# Changes to an antibody Fv against a DUF2950 domain-containing protein

The target is a DUF2950 domain-containing protein from Thiocapsa sp. KS1.

Target sequence: MGPLVDDAIEEGYEVGDDGEGRRPYHGYYFKILTAQGPSAPGGAKPYLEGGKLADGFGLLAWPASYGNSGIMSFQVNQRGLVYQADLGEDTAAVAEAIDAYDPGEGWEPVVD

Starting Fv, with heavy chain (HC) and light chain (LC) each numbered sequentially: VH: QVQLQESGPGLVAPSQSLSITCTVSGFPLLLTIINWVRQPPGKGLEWLGMILYEDITAYNSALKSRLSISKDNSKSQVFLKMNSLHTDDTARYYCARAVREGALYWGQGTTVTVSS VL: DIVLTQSPASLSASVGETVTITCRASGNIDKYVAWYQQKQGKSPQLLVYYASNLADGVPSRFSGSGSGTQYSLKINSLQPDDFGSYYCQHTENFPYTFGGGTKLEIK

A model of the two together, with the target as the first chain:
Amino acid sequence: MGPLVDDAIEEGYEVGDDGEGRRPYHGYYFKILTAQGPSAPGGAKPYLEGGKLADGFGLLAWPASYGNSGIMSFQVNQRGLVYQADLGEDTAAVAEAIDAYDPGEGWEPVVD
Amino acid sequence: QVQLQESGPGLVAPSQSLSITCTVSGFPLLLTIINWVRQPPGKGLEWLGMILYEDITAYNSALKSRLSISKDNSKSQVFLKMNSLHTDDTARYYCARAVREGALYWGQGTTVTVSS
Amino acid sequence: DIVLTQSPASLSASVGETVTITCRASGNIDKYVAWYQQKQGKSPQLLVYYASNLADGVPSRFSGSGSGTQYSLKINSLQPDDFGSYYCQHTENFPYTFGGGTKLEIK
Repeated sequence: MGPLVDDAIEEGYEVGDDGEGRRPYHGYYFKILTAQGPSAPGGAKPYLEGGKLADGFGLLAWPASYGNSGIMSFQVNQRGLVYQADLGEDTAAVAEAIDAYDPGEGWEPVVD
Repeated sequence: QVQLQESGPGLVAPSQSLSITCTVSGFPLLLTIINWVRQPPGKGLEWLGMILYEDITAYNSALKSRLSISKDNSKSQVFLKMNSLHTDDTARYYCARAVREGALYWGQGTTVTVSS
Repeated sequence: DIVLTQSPASLSASVGETVTITCRASGNIDKYVAWYQQKQGKSPQLLVYYASNLADGVPSRFSGSGSGTQYSLKINSLQPDDFGSYYCQHTENFPYTFGGGTKLEIK
């Protein structure tokens, strides 16, 4: 039983990319990334093949209320290294436009 | 420091189900990629699967029909469930965190014996 | 699924020797190889990731190399603490798989 993930998959994941209907978790919104971009190790590629996540999966997290619930946004894929970035006051708009795991310029690794 | 602690049933009868809990501390579970790996006595390592977000999973192809991985971020726990156990499922079961390029930092493991 | 073949399956060596363990993949894994050491009764410990990067705290006498389908772990100047089992793992695509292991014993 995983209602948060099930809701995200059924409500918006396969239908569209907008943030309408997202529910924050601990002050953050989350989005599944179904591809990686050119800055990712291995270069750009889709994660979906035949409608399923075959070669990877990613996650993007951003503050639901920039400056109040958090500053940094985060991304990670199946290979485990978390990157962070301060996307600024336009964080929601920037995050909504991100559709791939792509830790390019501005993203720094989060190290233990 | 990140710590991973597995907790399981020890002894389970064949045909029953196995449930193992991995408790994660020292790092937010929500952003943590957890893998499950097992090792039968005296044998090598077998990858079972991984989970990123609650239901975003990948599984060992041969075991996929019997496996389910889930997590509860509020409790910092990841769960492995395996149905229809056989004596060949006797093994030490590890949870492990992916850290760089899919490489793993391992928990201590928990031994599950499948026997009548 | 990609199969990893490790060789040798077992190896005896003396302290001070240099040994090499190999891992051959049934398909290209683009350096997505990790190496682990496992001592009797203990959990595996990460030695090398992405074919050649040493994990934190791993002595420089360990090194990894390779590309494509052929990878190696080299241990220079063996120490008593180096005896145990070694495993490679690929993380190129799902499912991930492990090599069969190499047991390194003191001669």

All structures and effects here come from computed predictions of the interface, not from measurements.

## The heavy-chain loops

The first step combines HC L31R and HC Y53T. HC Leu31, in CDR-H1, rests against target Phe74 and Val82, while HC Tyr53, in CDR-H2, covers target Phe30, Ile32 and Leu59. In summary, the pair is a large predicted setback. The variant cannot be placed reliably, so there are no new contacts to read. A charged arginine and a short threonine probably make poor partners for these hydrophobic surfaces, though their effects cannot be separated.

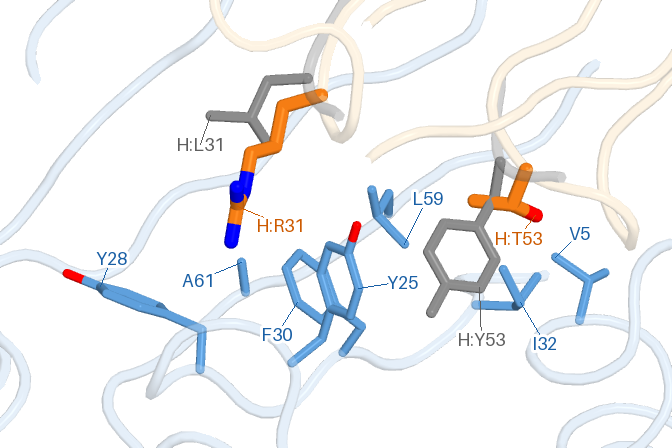
HC L31R and Y53T laid onto the earlier pose near target Tyr25, Phe30, Ile32 and Leu59, with old side chains gray, new ones orange and target residues blue. Dashes in these pictures mark polar contacts in a single prediction; the text counts only contacts that most of the models share.

Again from the starting design, the next step makes HC F27Y and HC G102T. HC Phe27, in CDR-H1, leans on target Val82, and HC Gly102, in CDR-H3, hydrogen-bonds to target Arg79, backbone to backbone. With these changes, the Fv is predicted to bind far less strongly. No dependable pose emerges. A branched threonine could crowd a close backbone approach, but this step alone cannot assign the loss.

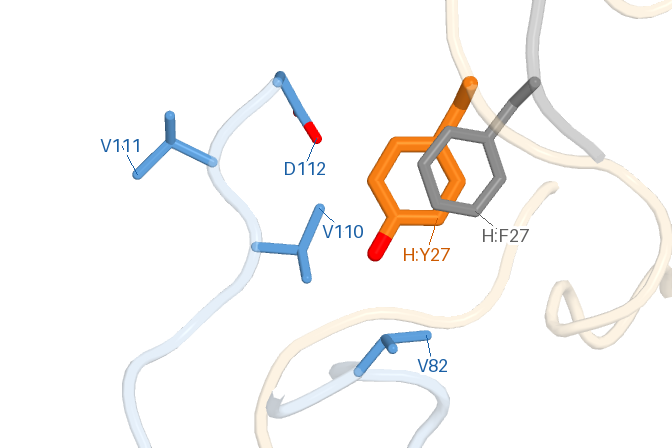
HC F27Y beside target Val82, Val110, Val111 and Asp112.

HC E54I and HC E101Y replace two glutamates. HC Glu54, in CDR-H2, only grazes target Leu4, whereas HC Glu101, in CDR-H3, shares a main-chain hydrogen bond with target Arg79. The double substitution sharply reduces predicted affinity. The binding geometry becomes uncertain, leaving no contacts to explain the drop.

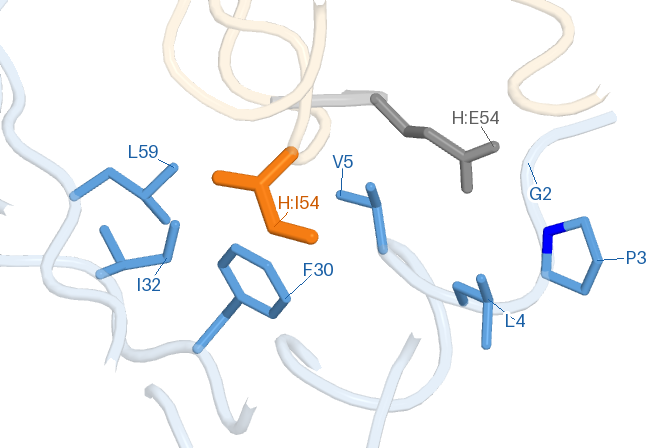
HC E54I laid onto the earlier pose near target Leu4, Val5 and Phe30.

Now HC F27Y comes alone, adding a hydroxyl to the ring beside target Val82. The prediction amounts to a neutral change, and the starting design remains the running best. The tyrosine lightly brushes target Met1, Val82 and Asp112. Since it is tolerated, HC G102T is the likelier cause of the earlier pair's loss.

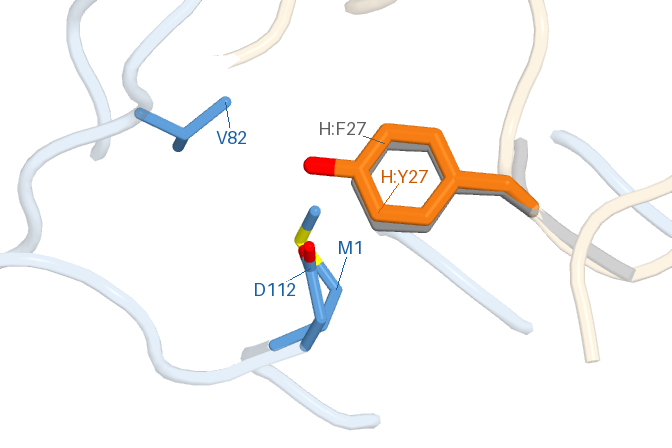
HC F27Y near target Met1, Val82 and Asp112, with the old binder laid onto the new pose.

HC E101L revisits the glutamate whose backbone meets target Arg79. If the Fv carries this change, it is expected to bind much less strongly. Again the model finds no trustworthy placement. Leucine could in principle make the same backbone bond, so that contact does not explain the result. Glutamate may support the loop's shape or offer a favorable charge near the arginine, either of which would also fit the loss in the variant carrying tyrosine here.

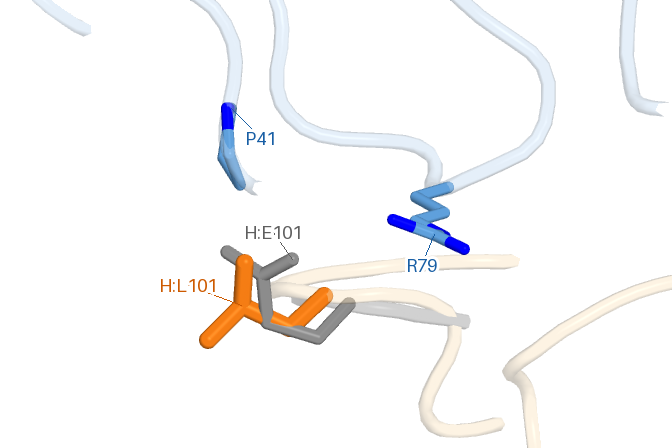
HC E101L laid onto the earlier pose beside target Pro41 and Arg79.

## Around target Arg79 and across to CDR-H2

The next step trims two side chains, with HC I33V and LC T91A. HC Ile33, in CDR-H1, lies against target Asn77, Gln78 and Gly80, and LC Thr91, in CDR-L3, hydrogen-bonds through its backbone to target Arg79. Together the substitutions enhance predicted affinity, and both enter the running best. HC Val33 still contacts target Gln78, and LC Ala91 keeps the backbone bond. Smaller residues may let this target loop seat more comfortably, although neither change can take the credit alone.

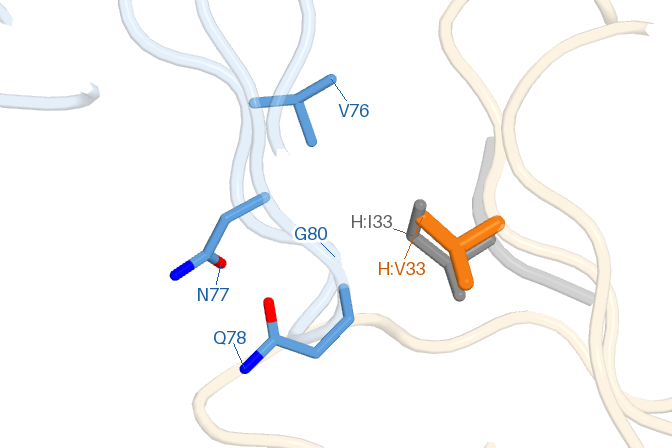
HC I33V against target Val76, Asn77, Gln78 and Gly80.

HC D55E and HC R97W follow. HC Asp55, in CDR-H2, just reaches target Met1. HC Arg97, in CDR-H3, forms a salt bridge with target Asp112 in the starting model but has no stable partner in the running best. In sum, the computed effect is neutral, and neither change is kept. The pose shifts, HC Ile56 loses target Leu53, and neither new residue holds a lasting contact, which suggests that these positions contribute little directly.

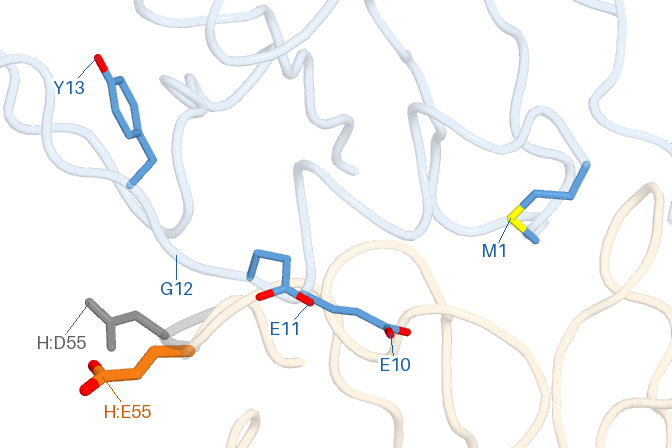
HC D55E with target Met1, Glu10, Glu11 and Tyr13.

LC Y32F removes a hydroxyl in CDR-L1. LC Tyr32 sits against target Pro41 and Arg79, hydrogen-bonding to the arginine and to the proline's backbone. Changed this way, the Fv is predicted to bind more strongly, and it becomes the running best. LC Phe32 lies across target Pro41, Gly42 and Arg79, and HC Glu101 gains contact with target Pro41. The ring seems to be what matters; the hydroxyl's bonds may not repay the cost of stripping away its water.

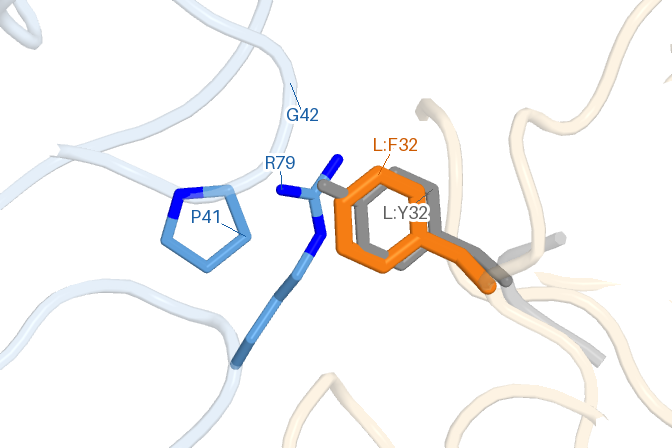
LC Y32F beside target Pro41, Gly42 and Arg79.

HC L52N puts an amide in CDR-H2, where the leucine nestles among target Phe57, Gly58, Leu59 and Val76. The substitution greatly reduces modelled affinity and is dropped. Of those partners, asparagine retains only Phe57. Nearby, HC Tyr53 trades target Ile32 for Tyr25, HC Val33 loses target Gly80, and HC Met50 loses target Gln78. A polar group on this hydrophobic patch apparently unsettles the surrounding packing too.

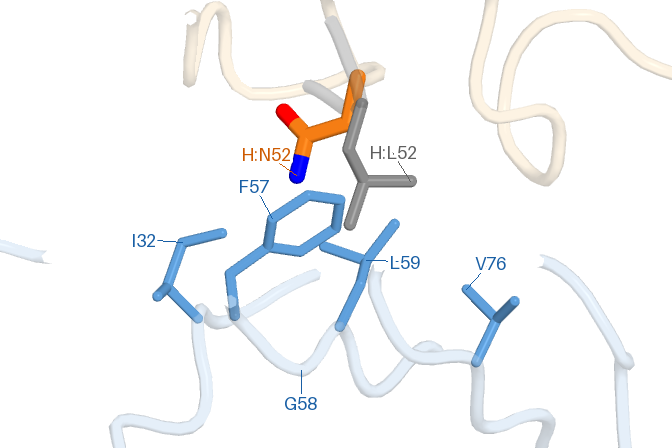
HC L52N among target Phe57, Gly58, Leu59 and Val76.

## CDR-L1 and its neighbors

LC D30N is paired with LC F32Y. LC Asp30 only skims target Gly42, while LC Phe32 covers target Pro41, Gly42 and Arg79. Overall this is a predicted setback, and the running best stands. LC Asn30 finds no steady partner, and the tyrosine hydrogen-bonds to target Arg79 and the backbone of Pro41 and Gly42. The asparagine may contribute, but the result agrees with the earlier single change: extra hydrogen bonds here need not make a better interface.

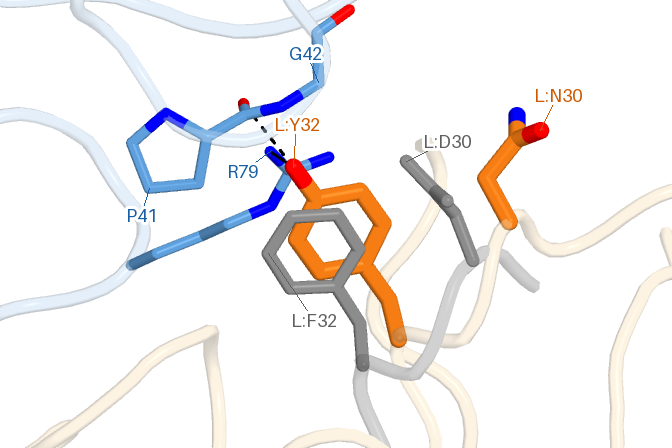
LC F32Y and D30N near target Pro41, Gly42 and Arg79.

LC F32R and LC A91Q replace that same ring and the alanine whose backbone bonds to target Arg79. With both in place, the Fv is expected to bind less strongly, so neither is retained. LC Gln91 preserves the backbone bond, but LC Arg32 presses a positive charge against target Arg79, and LC Glu92 loses its salt bridge to that residue. Repulsion is a plausible cause, though the glutamine's bulk could also matter.

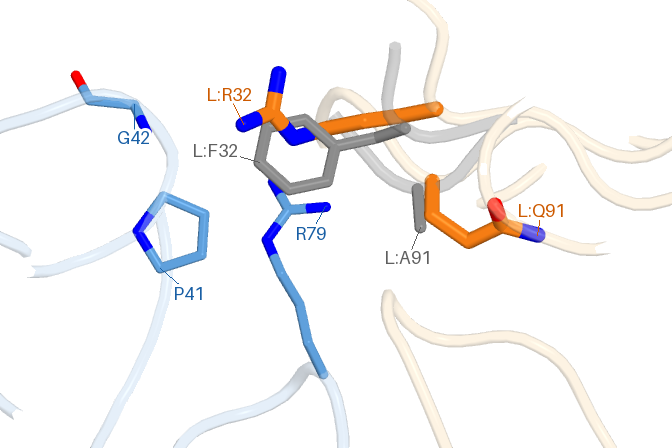
LC F32R and A91Q with target Pro41, Gly42 and Arg79.

HC A98I and LC D30R enlarge two lightly engaged residues. HC Ala98, in CDR-H3, is at the edge of contact with target Gln78, Arg79 and Gly80, as LC Asp30 is with target Gly42. These substitutions reduce predicted affinity severely and are discarded. HC Ile98 presses on target Arg79 and Gly80, while LC Arg30 bonds to the backbone of target Gly42 but approaches the like charges of Lys45 and Arg79. LC Tyr96 gains a bond to the backbone of target Gln78, yet HC Val33, Leu52 and Tyr53 lose target Gln78, Gly58 and Ile32, respectively. Crowding, repulsion or both probably outweigh the gains.

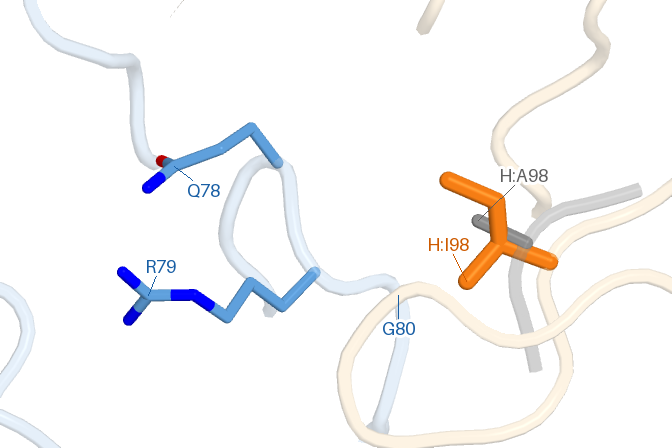
HC A98I against target Gln78, Arg79 and Gly80.

## CDR-H2 and the target's strands

HC Y53S comes with HC A98L. The tyrosine spans target Phe30, Ile32 and Leu59, and the alanine sits just off the target's Arg79 loop. The computed verdict is a large setback, leaving the running best unchanged. The Fv adopts a different pose, with HC Ser53 scarcely reaching target Ile32 and HC Leu98 meeting target Phe57. This echoes the earlier losses with a small polar residue at HC 53 or a larger one at HC 98, but neither kind of change is tested alone.

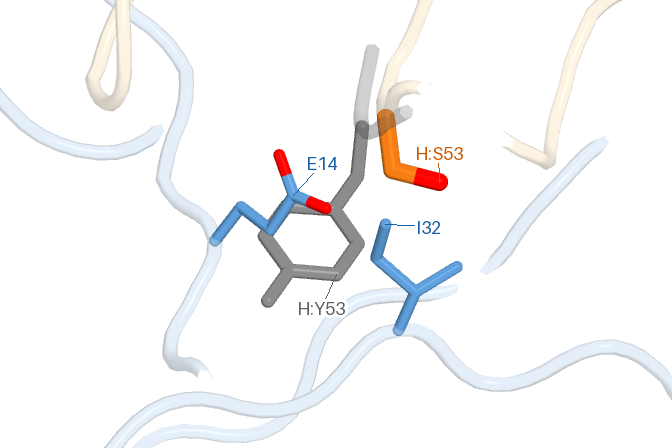
HC Y53S near target Glu14 and Ile32, with the old binder laid onto the new pose.

HC I56L moves the branch point of a CDR-H2 side chain that touches target Ile32, Leu53 and Phe57. If the Fv takes this change, it is predicted to bind more strongly, and this becomes the running best. HC Leu56 keeps target Ile32 and Phe57, while HC Leu31, Leu52 and framework Asn73 lose target Val82, Gly58 and Tyr25, respectively. The contacts do not explain the gain; leucine may simply fit with less strain.

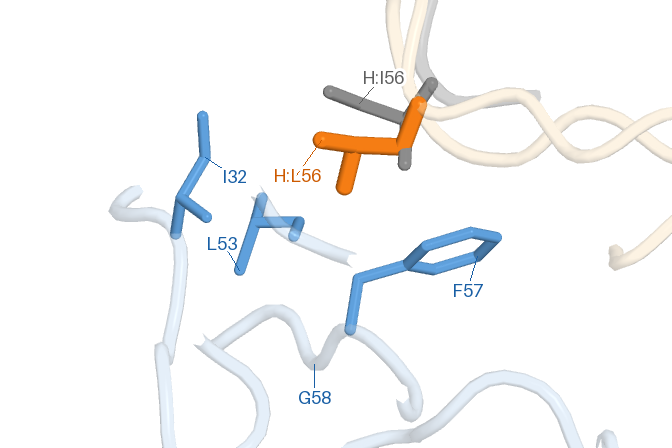
HC I56L beside target Ile32, Leu53 and Phe57.

HC Y53L replaces a ring that now lies over target Val15, Phe30, Ile32 and Leu59. The substitution is about neutral for predicted affinity and is not carried forward. The leucine contacts target Tyr13 and Leu59. Elsewhere, HC Leu31 regains target Val82 and LC Phe94 picks up target Ala54, while HC Phe27 loses target Val82 and Val110. A sizeable hydrophobic residue appears sufficient here, even without a ring.

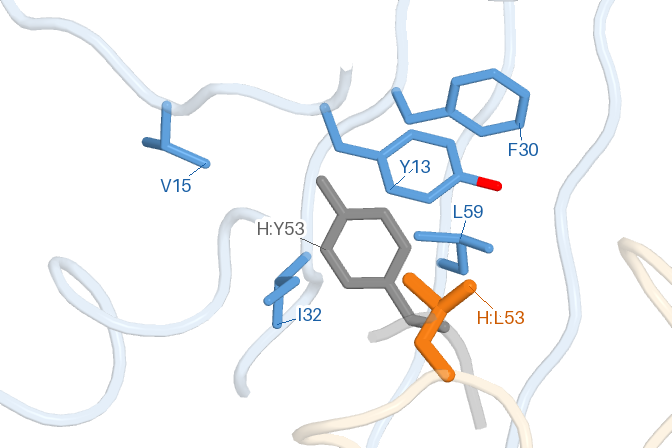
HC Y53L among target Tyr13, Val15, Phe30, Ile32 and Leu59.

HC Y53F removes the hydroxyl from that same tyrosine, and LC Y96W enlarges a CDR-L3 residue in glancing contact with target Gln78 and Arg79. Taken together, they are a neutral change in the prediction, and neither is kept. HC Phe53 meets target Tyr13, Phe30 and Leu59, and LC Trp96 settles against target Gln78 and Arg79. Both seem tolerated, although opposing effects could cancel.

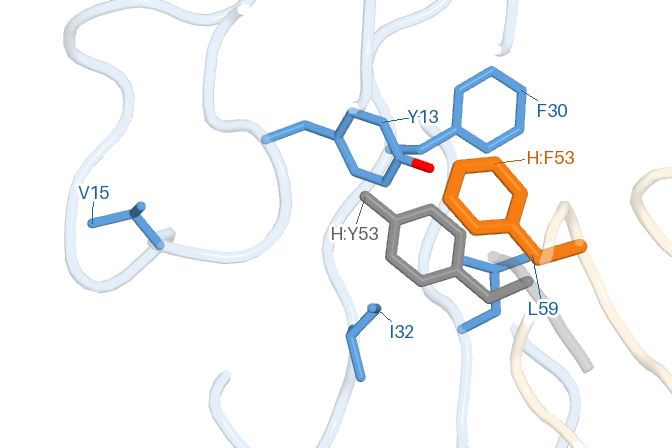
HC Y53F with target Tyr13, Val15, Phe30, Ile32 and Leu59.

## The whole interface

The best design overall carries HC I33V, HC I56L, LC Y32F and LC T91A. Its interface is confidently modelled, and its predicted binding is far better than that of the starting Fv.

Final sequence: VH: QVQLQESGPGLVAPSQSLSITCTVSGFPLLLTVINWVRQPPGKGLEWLGMILYEDLTAYNSALKSRLSISKDNSKSQVFLKMNSLHTDDTARYYCARAVREGALYWGQGTTVTVSS VL: DIVLTQSPASLSASVGETVTITCRASGNIDKFVAWYQQKQGKSPQLLVYYASNLADGVPSRFSGSGSGTQYSLKINSLQPDDFGSYYCQHAENFPYTFGGGTKLEIK

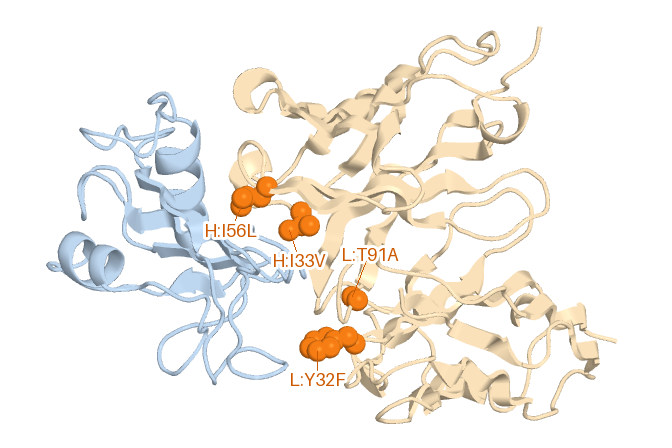
The final complex, with the target pale blue, the binder pale orange and side chains that differ from the start as orange spheres.

The predictions favor hydrophobic cover for the target's strands and adjoining loops. HC Leu52 is central, against target Phe57, Leu59 and Val76, with leucine preferred to isoleucine at HC 56 and tyrosine, leucine or apparently phenylalanine acceptable at HC 53. HC Phe27, Leu30, Leu31 and Met50 and LC Phe94 complete this surface.

Around target Arg79, they favor phenylalanine at LC 32, the compact pairing of HC Val33 and LC Ala91, and retention of HC Glu101 and probably Gly102, whose backbones hold the arginine along with those of LC Ala91 and Glu92.

The clearest changes to avoid are a polar residue such as asparagine at HC 52 and a hydrophobic one such as leucine at HC 101. Paired changes also argue, less directly, against small polar residues at HC 53, added bulk at HC 98 or 102, and arginine at HC 31, LC 30 or LC 32.